The target is protein C10 from Neoptera, the group that includes most winged insects, and the sequence used may be a single domain of it. The site is a largely helical surface with both hydrophobic and basic side chains.

Target sequence: MTGLPIFTPEIAKAVLTDILTALNTPENTQKLTEAKENSGNEMLKMMQFVFPIVVQIEMDVIKNYGFSESREGTVQFVKLLRTLEREDPEVAQLHSQVRSYFLPPVLNSHINCSTEASL

Starting nanobody: EVQLVESGGGLVEAGGSLRLSCVASGLDVDTTNMAWFRQVPGQEREFVSHIWSLVDFTYYADSVKGRFTISRDNAKNAMYLQMNELKPDDTAVYYCAANRRLVRVLDSESNVEFWGQGTQVTVSS

Co-folded model of the target and the binder:
Amino acid sequence: MTGLPIFTPEIAKAVLTDILTALNTPENTQKLTEAKENSGNEMLKMMQFVFPIVVQIEMDVIKNYGFSESREGTVQFVKLLRTLEREDPEVAQLHSQVRSYFLPPVLNSHINCSTEASL
Amino acid sequence: EVQLVESGGGLVEAGGSLRLSCVASGLDVDTTNMAWFRQVPGQEREFVSHIWSLVDFTYYADSVKGRFTISRDNAKNAMYLQMNELKPDDTAVYYCAANRRLVRVLDSESNVEFWGQGTQVTVSS
Repeated sequence: MTGLPIFTPEIAKAVLTDILTALNTPENTQKLTEAKENSGNEMLKMMQFVFPIVVQIEMDVIKNYGFSESREGTVQFVKLLRTLEREDPEVAQLHSQVRSYFLPPVLNSHINCSTEASL
Repeated sequence: EVQLVESGGGLVEAGGSLRLSCVASGLDVDTTNMAWFRQVPGQEREFVSHIWSLVDFTYYADSVKGRFTISRDNAKNAMYLQMNELKPDDTAVYYCAANRRLVRVLDSESNVEFWGQGTQVTVSS
């Protein structure tokens, strides 16, 4: 209870945007492309080679928002994020974009309803 | 002290169903990477299913995909394996496995930090 960062939908969107920006740097794009190639698009290999890179980038970003750069801080971040994304579609959309780096669209999509048909 | 305690094994006829449970103490199932393995005597432990802590993602070995479902119950600090359409080839000791590292994939014995004691599943023809 003590030590939980203040985590609003606005802060969550800012954090997720910073994570997406970091994922798209030339350096990280090179790392992620290489890891994805080594995975051969096999699901367990994606989780073995690509997911750890994404998690490290998340840790690097969230430390600037009051989360410790550790297992505990990362778990805290994800738990708070899960709560917010159930209530805020924009948070959910941004989080889905982060997950797309290591999950295919079918496994990443947890909401696929008639609202998507209104494009 | 971390402990993983499996239960729910037994004897069942082919085509039947069983639900295995793994109750944890000393770790939080909600935030720990966990898996099921199984072992036939004289063979290495075989990966069955994985559930990740940081993402809502589950994965199944081809031999059980579509028949088995892994899940967790945070209130009971438990992980489950629902096994449907059981075959004699599913006969094995089933083990609960865990690793507290956030990104450790539990696809082999060498990546497992904690094991349960196992529960016997026997499927008769």

Every structure and binding outcome described here is computed rather than measured. Numbering is sequential along each chain, not by an antibody scheme. Substituted residues belong to the binder, and the partners they contact belong to the target. Each candidate is built on the best design so far, the incumbent.

## Candidate 1

The first substitutions are p.Leu54Ile + p.Val103Thr. Leu54, in CDR2, touches the target's Phe51, Val55, Thr74 and Val78, while Val103, in CDR3, touches its Phe51, Pro52 and Val55. Once they are made, the binder is predicted to grip more tightly, and this candidate becomes the incumbent.

Ile54 keeps Phe51 and Val78, and Thr103, shaped much like valine, keeps its predecessor's partners. Nothing new is contacted, so the gain has no evident explanation.

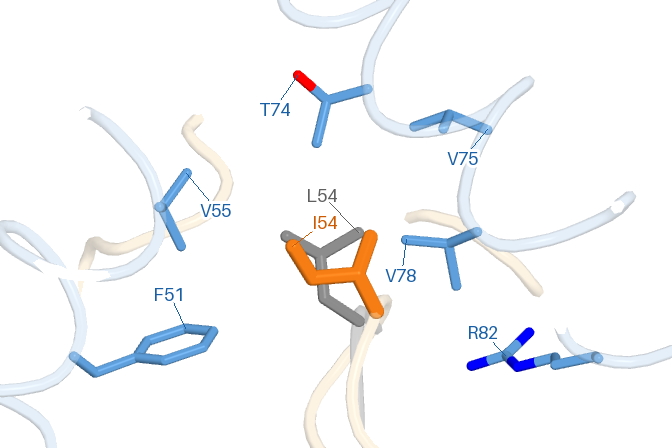
The p.Leu54Ile substitution, old side chain gray and new orange, with target residues including Phe51 and Val78 in blue. These views use one predicted model apiece and draw its polar contacts as dashes; the text counts only contacts that most of the models share.

## Candidate 2

In CDR1, p.Asp28Leu + p.Asp30Ser replaces acids that form salt bridges with Lys79 and Arg82, respectively. In silico, this should lower affinity.

Leu28 finds no lasting partner, Ser30 only grazes Lys79, and binder Ser53 loses its backbone hydrogen bond to Arg82. This basic patch probably needs countercharge.

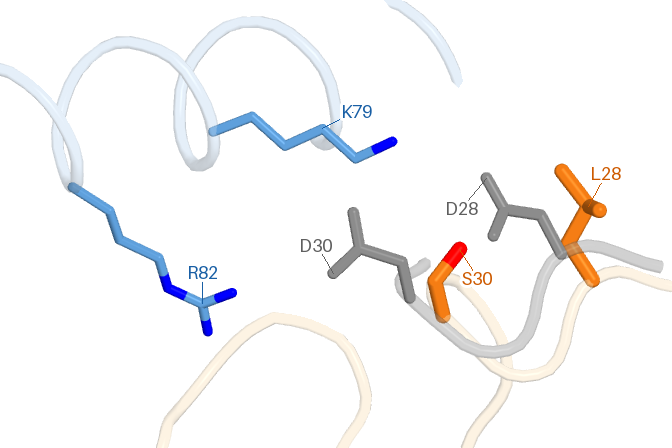
The p.Asp28Leu + p.Asp30Ser substitutions beside target Lys79 and Arg82.

## Candidate 3

Next comes p.Ser53Arg + p.Val55Leu + p.Val105Ser. Ser53 bonds to Arg82, binder Val55 meets Phe51 and Phe102, and Val105 meets Met47 and Gln48. The predicted hold loosens sharply.

Leu55 retains its aromatic partners and Ser105 loses Gln48. Arg53 reaches Val75 but lies near Lys79 and Arg82; the binder shifts and CDR1 loses its salt bridges. Charge repulsion is a likely contributor.

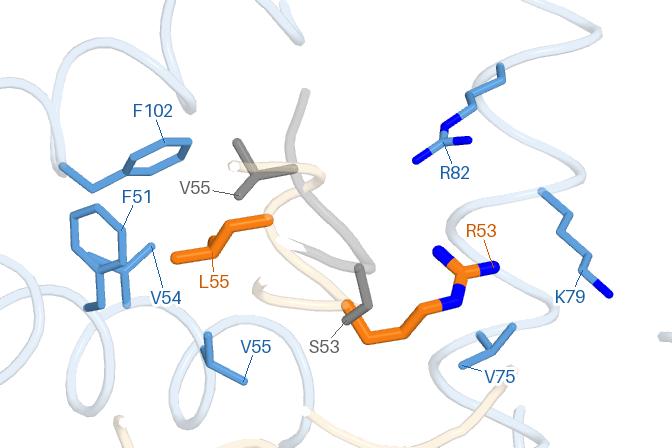
The p.Ser53Arg and p.Val55Leu substitutions with target Phe51, Lys79, Arg82 and Phe102.

## Candidate 4

In p.Asp30Ser + p.Ser53Leu + p.Tyr59Ser, the first two original residues engage Arg82, and Tyr59 rests against Met43 and Leu44. The predicted call is greatly reduced binding.

No reliable placement emerges. Weakening polar and hydrophobic anchors together may be responsible.

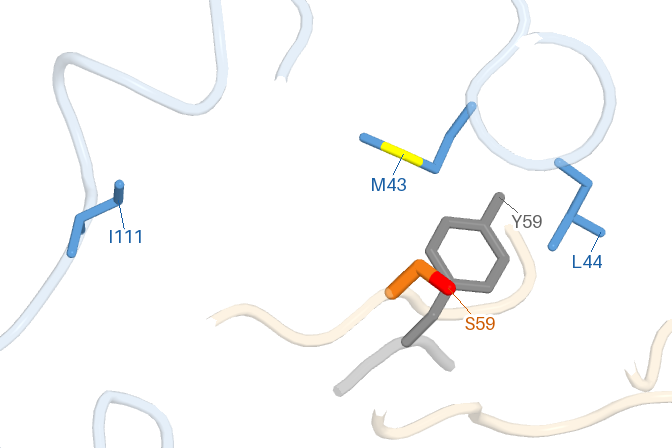
The p.Tyr59Ser substitution near target Met43 and Leu44.

## Candidate 5

The pair p.Ile54Thr + p.Leu102Asp alters residues that touch Phe51 and Val78, and Arg71 and Thr74, respectively. Predicted recognition is far poorer than the incumbent's.

Asp102 forms a salt bridge with Arg71, and Thr54 moves to target Val55, Arg71 and Thr74. The binder repositions and loses its bridges to Lys79 and Arg82. The new ion pair apparently cannot repay the lost bridges and hydrophobic contact.

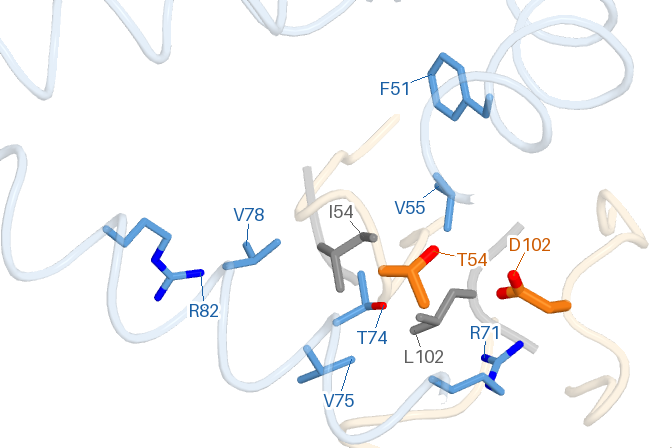
The p.Ile54Thr + p.Leu102Asp substitutions amid target Phe51, Arg71, Thr74 and Val78.

## Candidate 6

Before p.Thr32Asn + p.Phe57Tyr + p.Tyr59Lys, Thr32 brushes Arg71, Phe57 lies against Met43, Met47 and Leu103, and Tyr59 covers Met43 and Leu44. The model estimates much diminished binding.

The complex is too uncertain to interpret, though a hydroxyl and a charge may suit this hydrophobic patch poorly.

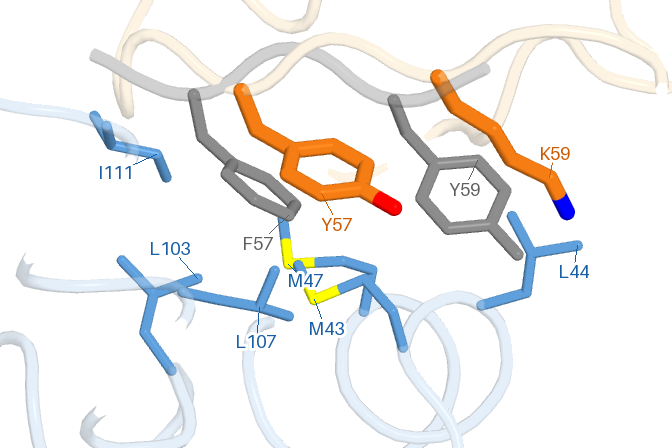
The p.Phe57Tyr and p.Tyr59Lys substitutions by target Met43, Leu44, Met47 and Leu103.

## Candidate 7

The set p.Asp30Ile + p.Phe57Arg + p.Tyr59Glu replaces an acid paired with Arg82 and the aromatic rings around Met43. Once it is made, the binder is expected to grip far more loosely.

The prediction settles on no arrangement. Plausibly, the chemistry is reversed: a hydrocarbon faces the basic patch and charges face the hydrophobic one.

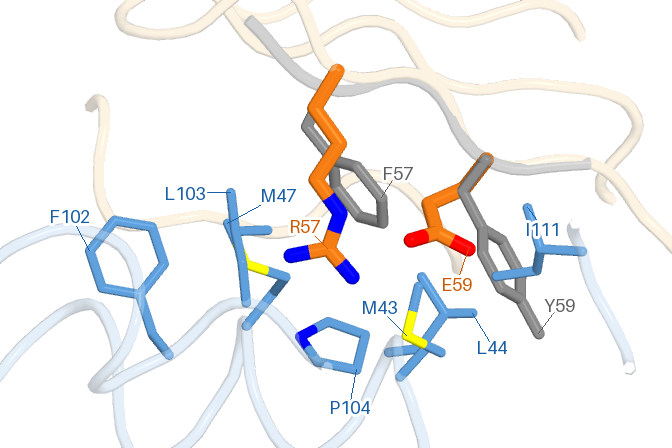
The p.Phe57Arg and p.Tyr59Glu substitutions, laid onto the incumbent's pose, near target Met43, Met47 and Leu103.

## Candidate 8

In p.Tyr59Val + p.Asp107Glu, the tyrosine contacts Met43 and Leu44, while the CDR3 aspartate skims Leu44 and Gln48. In silico, affinity should hardly change, and the incumbent stays.

Val59 keeps Leu44, which binder Phe47 now also touches, and Glu107 remains peripheral. A smaller hydrophobic residue seems sufficient at position 59.

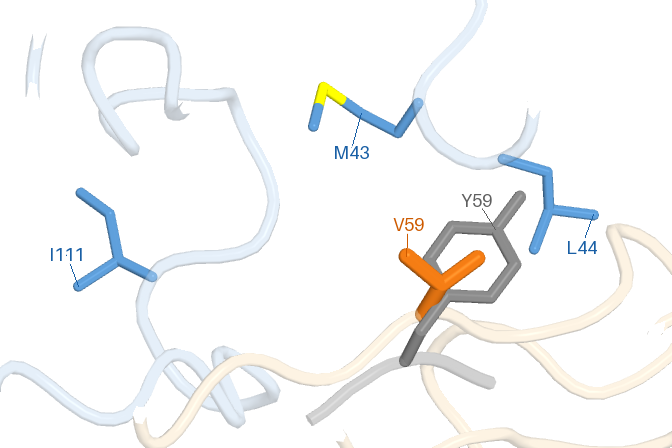
The p.Tyr59Val substitution beside target Met43 and Leu44.

## Candidate 9

The combination p.Tyr59Asp + p.Arg100Ser + p.Leu102Ala affects the cover over Met43 and Leu44, Arg100's backbone hydrogen bond to Arg71, and Leu102's contact with Arg71 and Thr74. The modelled hold loosens greatly.

There is no trustworthy complex to inspect; shrinking side chains at separate patches may remove too much support.

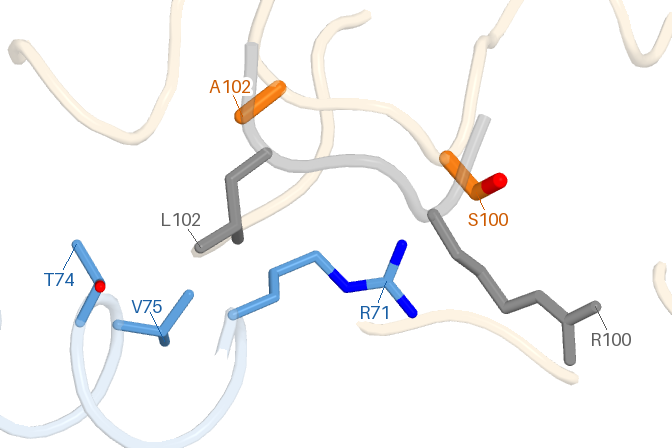
The p.Arg100Ser and p.Leu102Ala substitutions near target Arg71 and Thr74.

## Candidate 10

With p.Thr31Tyr + p.Thr103Gln, both threonines grow. Thr31 touches Val75 and makes a backbone hydrogen bond to Arg71; Thr103 touches target Phe51, Pro52 and Val55. The prediction is much weaker binding.

Tyr31 adds Val78, Lys79 and Arg82, but binder Asp28 and Asp30 lose their salt bridges, and Gln103 loses Phe51. The ring probably crowds the acids out.

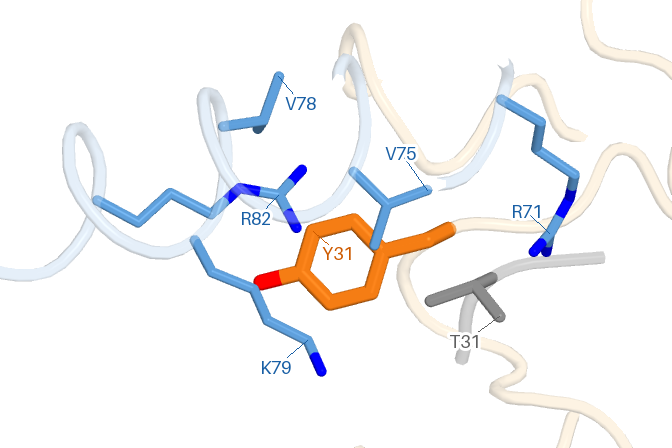
The p.Thr31Tyr substitution among target Arg71, Val75, Val78, Lys79 and Arg82.

## Candidate 11

In p.Asp28Glu + p.Val55Ile + p.Glu109Pro, Asp28 pairs with Lys79, binder Val55 meets Phe51 and Phe102, and Glu109 has no regular partner. Predicted recognition improves, making this the new incumbent.

Glu28 preserves the salt bridge. Ile55 keeps both rings and adds Met47 and a backbone hydrogen bond to Arg99. Pro109 stays off the target but might stiffen CDR3. Fuller packing at position 55 is a plausible explanation, although no substitution is tested alone.

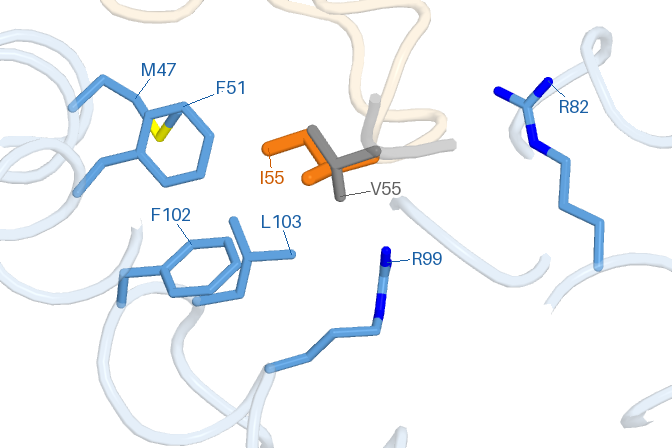
The p.Val55Ile substitution with target Met47, Phe51, Arg99 and Phe102.

## Candidate 12

The pair p.Glu28Trp + p.Leu102Val replaces the partner of Lys79 and the leucine against Arg71 and Thr74. The model estimates a large drop in binding.

Trp28 makes no sustained contact, and Val102 loses Thr74. Binder Asp30 switches to Lys79, and both it and Ser53 release Arg82. This suggests that each basic residue needs its own acid.

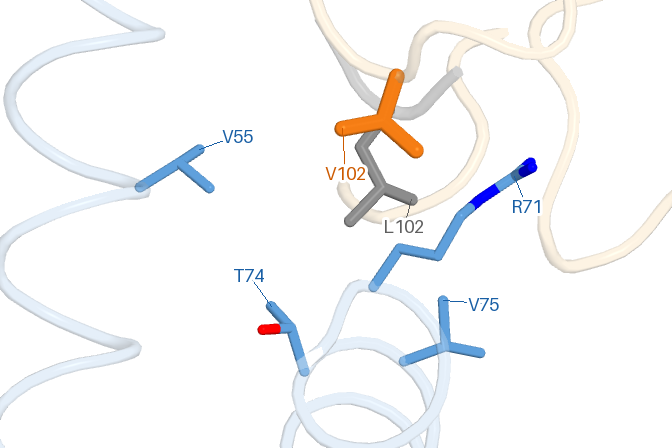
The p.Leu102Val substitution beside target Arg71 and Thr74.

## Candidate 13

The set p.Thr31Met + p.Thr32Asp + p.Arg100Leu surrounds Arg71, which Thr32 brushes and to which Thr31 and Arg100 make backbone hydrogen bonds. Once it is made, the predicted grip is far looser.

Asp32 gains a salt bridge to Arg71 and Leu100 keeps the hydrogen bond, but Met31 hardly engages. The binder shifts, separating Glu28 from Lys79 and Asp30 from Arg82. As in candidate 5, pairing with Arg71 may come at the expense of a better arrangement.

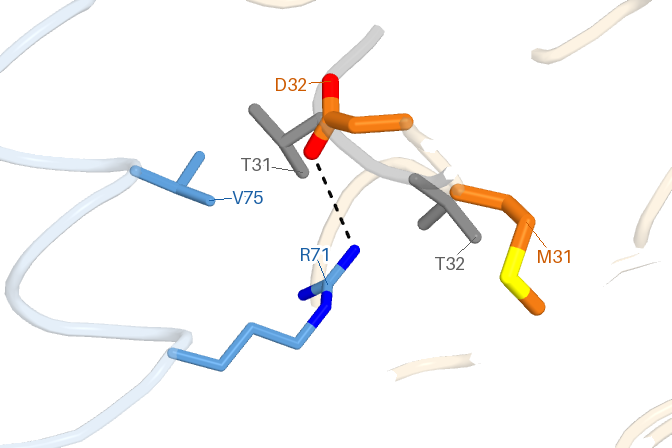
The p.Thr31Met and p.Thr32Asp substitutions near target Arg71 and Val75, with the old binder laid onto the new pose.

## Candidate 14

Before p.Asp56Met + p.Thr58Tyr + p.Leu102Met, Asp56 forms a salt bridge with Arg82, Thr58 is essentially free, and Leu102 touches Arg71 and Thr74. In silico, affinity should fall steeply.

Met102 keeps those contacts, Tyr58 grazes Ser114 and Thr115, and Met56 lies against Arg82 and Ser114. Binder Asp30 and Ser53 lose their backbone hydrogen bonds to Arg82, so disruption around this arginine is the likeliest cause.

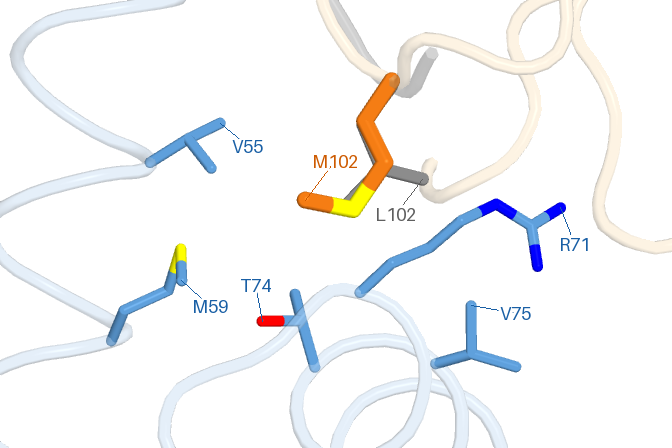
The p.Leu102Met substitution near target Arg71 and Thr74.

## Candidate 15

In p.Ile54Met + p.Leu102Ala, the isoleucine currently contacts Val75 and Val78, and the leucine Arg71 and Thr74. The predicted hold loosens markedly.

Met54 touches only Thr74, Ala102 scarcely reaches Arg71, and the displaced binder loses Thr31's hydrogen bond. Branched hydrophobic side chains probably seat these loops better.

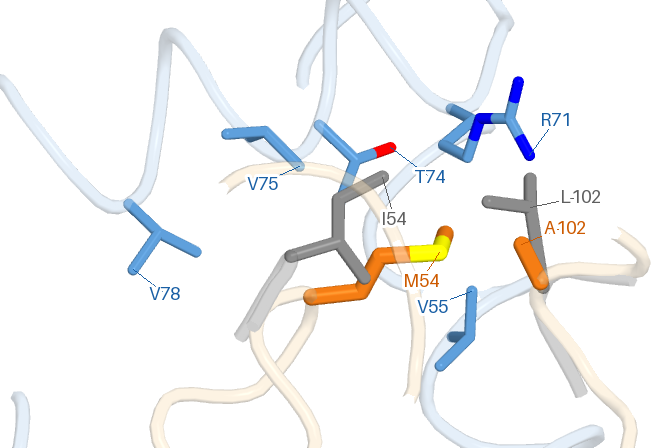
The p.Ile54Met + p.Leu102Ala substitutions by target Arg71, Thr74, Val75 and Val78, with the old binder laid onto the new pose.

## Candidate 16

The pair p.Ile55Trp + p.Thr103Tyr flanks target Phe51. Ile55 also engages Met47, Arg99 and Phe102, and Thr103 target Pro52 and Val55. The predicted call is severely reduced binding.

Trp55 exchanges Met47 for target Val55, which Tyr103 loses, and the binder moves. Together, the rings are probably too bulky.

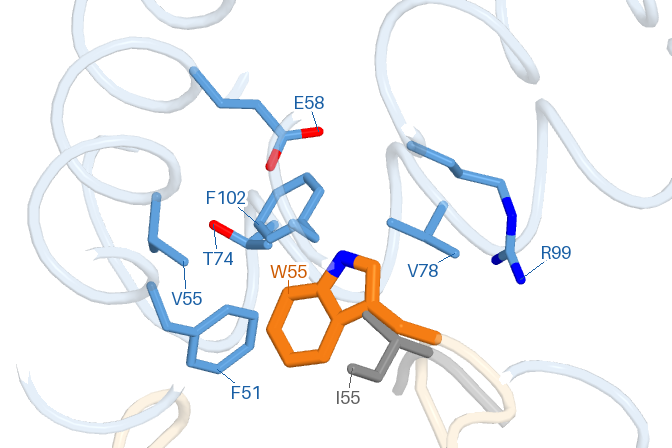
The p.Ile55Trp substitution among target Phe51, Val55, Arg99 and Phe102.

## What the target asks of a binder

The best design is candidate 11, predicted to bind far better than the starting nanobody through a confidently modelled interface. It carries p.Asp28Glu + p.Leu54Ile + p.Val55Ile + p.Val103Thr + p.Glu109Pro.

Final sequence: EVQLVESGGGLVEAGGSLRLSCVASGLEVDTTNMAWFRQVPGQEREFVSHIWSIIDFTYYADSVKGRFTISRDNAKNAMYLQMNELKPDDTAVYYCAANRRLTRVLDSPSNVEFWGQGTQVTVSS

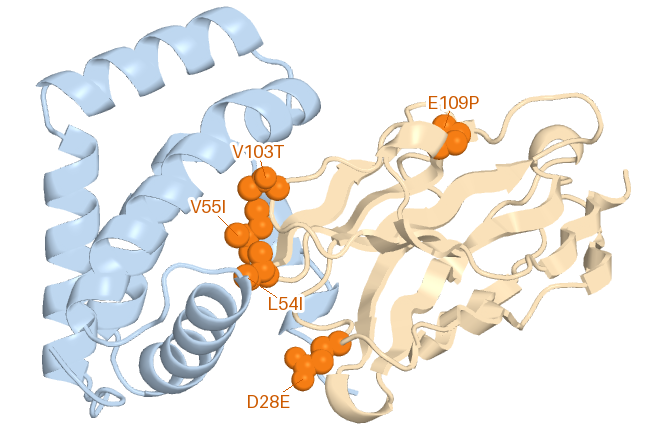
The final complex, target pale blue and binder pale orange, with side chains that differ from the start as orange spheres.

The predictions favor acids at binder positions 28, 30 and 56, facing target Lys79 and Arg82, with small residues at 31 and 53. They favor compact branched side chains in the center: Ile54 against Val75 and Val78, Ile55 and Thr103 around Phe51, and Leu102 against Arg71 and Thr74. Binder Trp52, Phe57, Tyr59 and Val105 cover the hydrophobic surface of Met43, Leu44 and Met47, with valine tolerated at 59.

Because substitutions come in groups, individual preferences remain inferences. The predictions argue against positive charge near Lys79 and Arg82, charged residues at 57 or 59, large rings at 31, 55 or 103, and any new contact gained at the cost of the salt bridges to Lys79 and Arg82.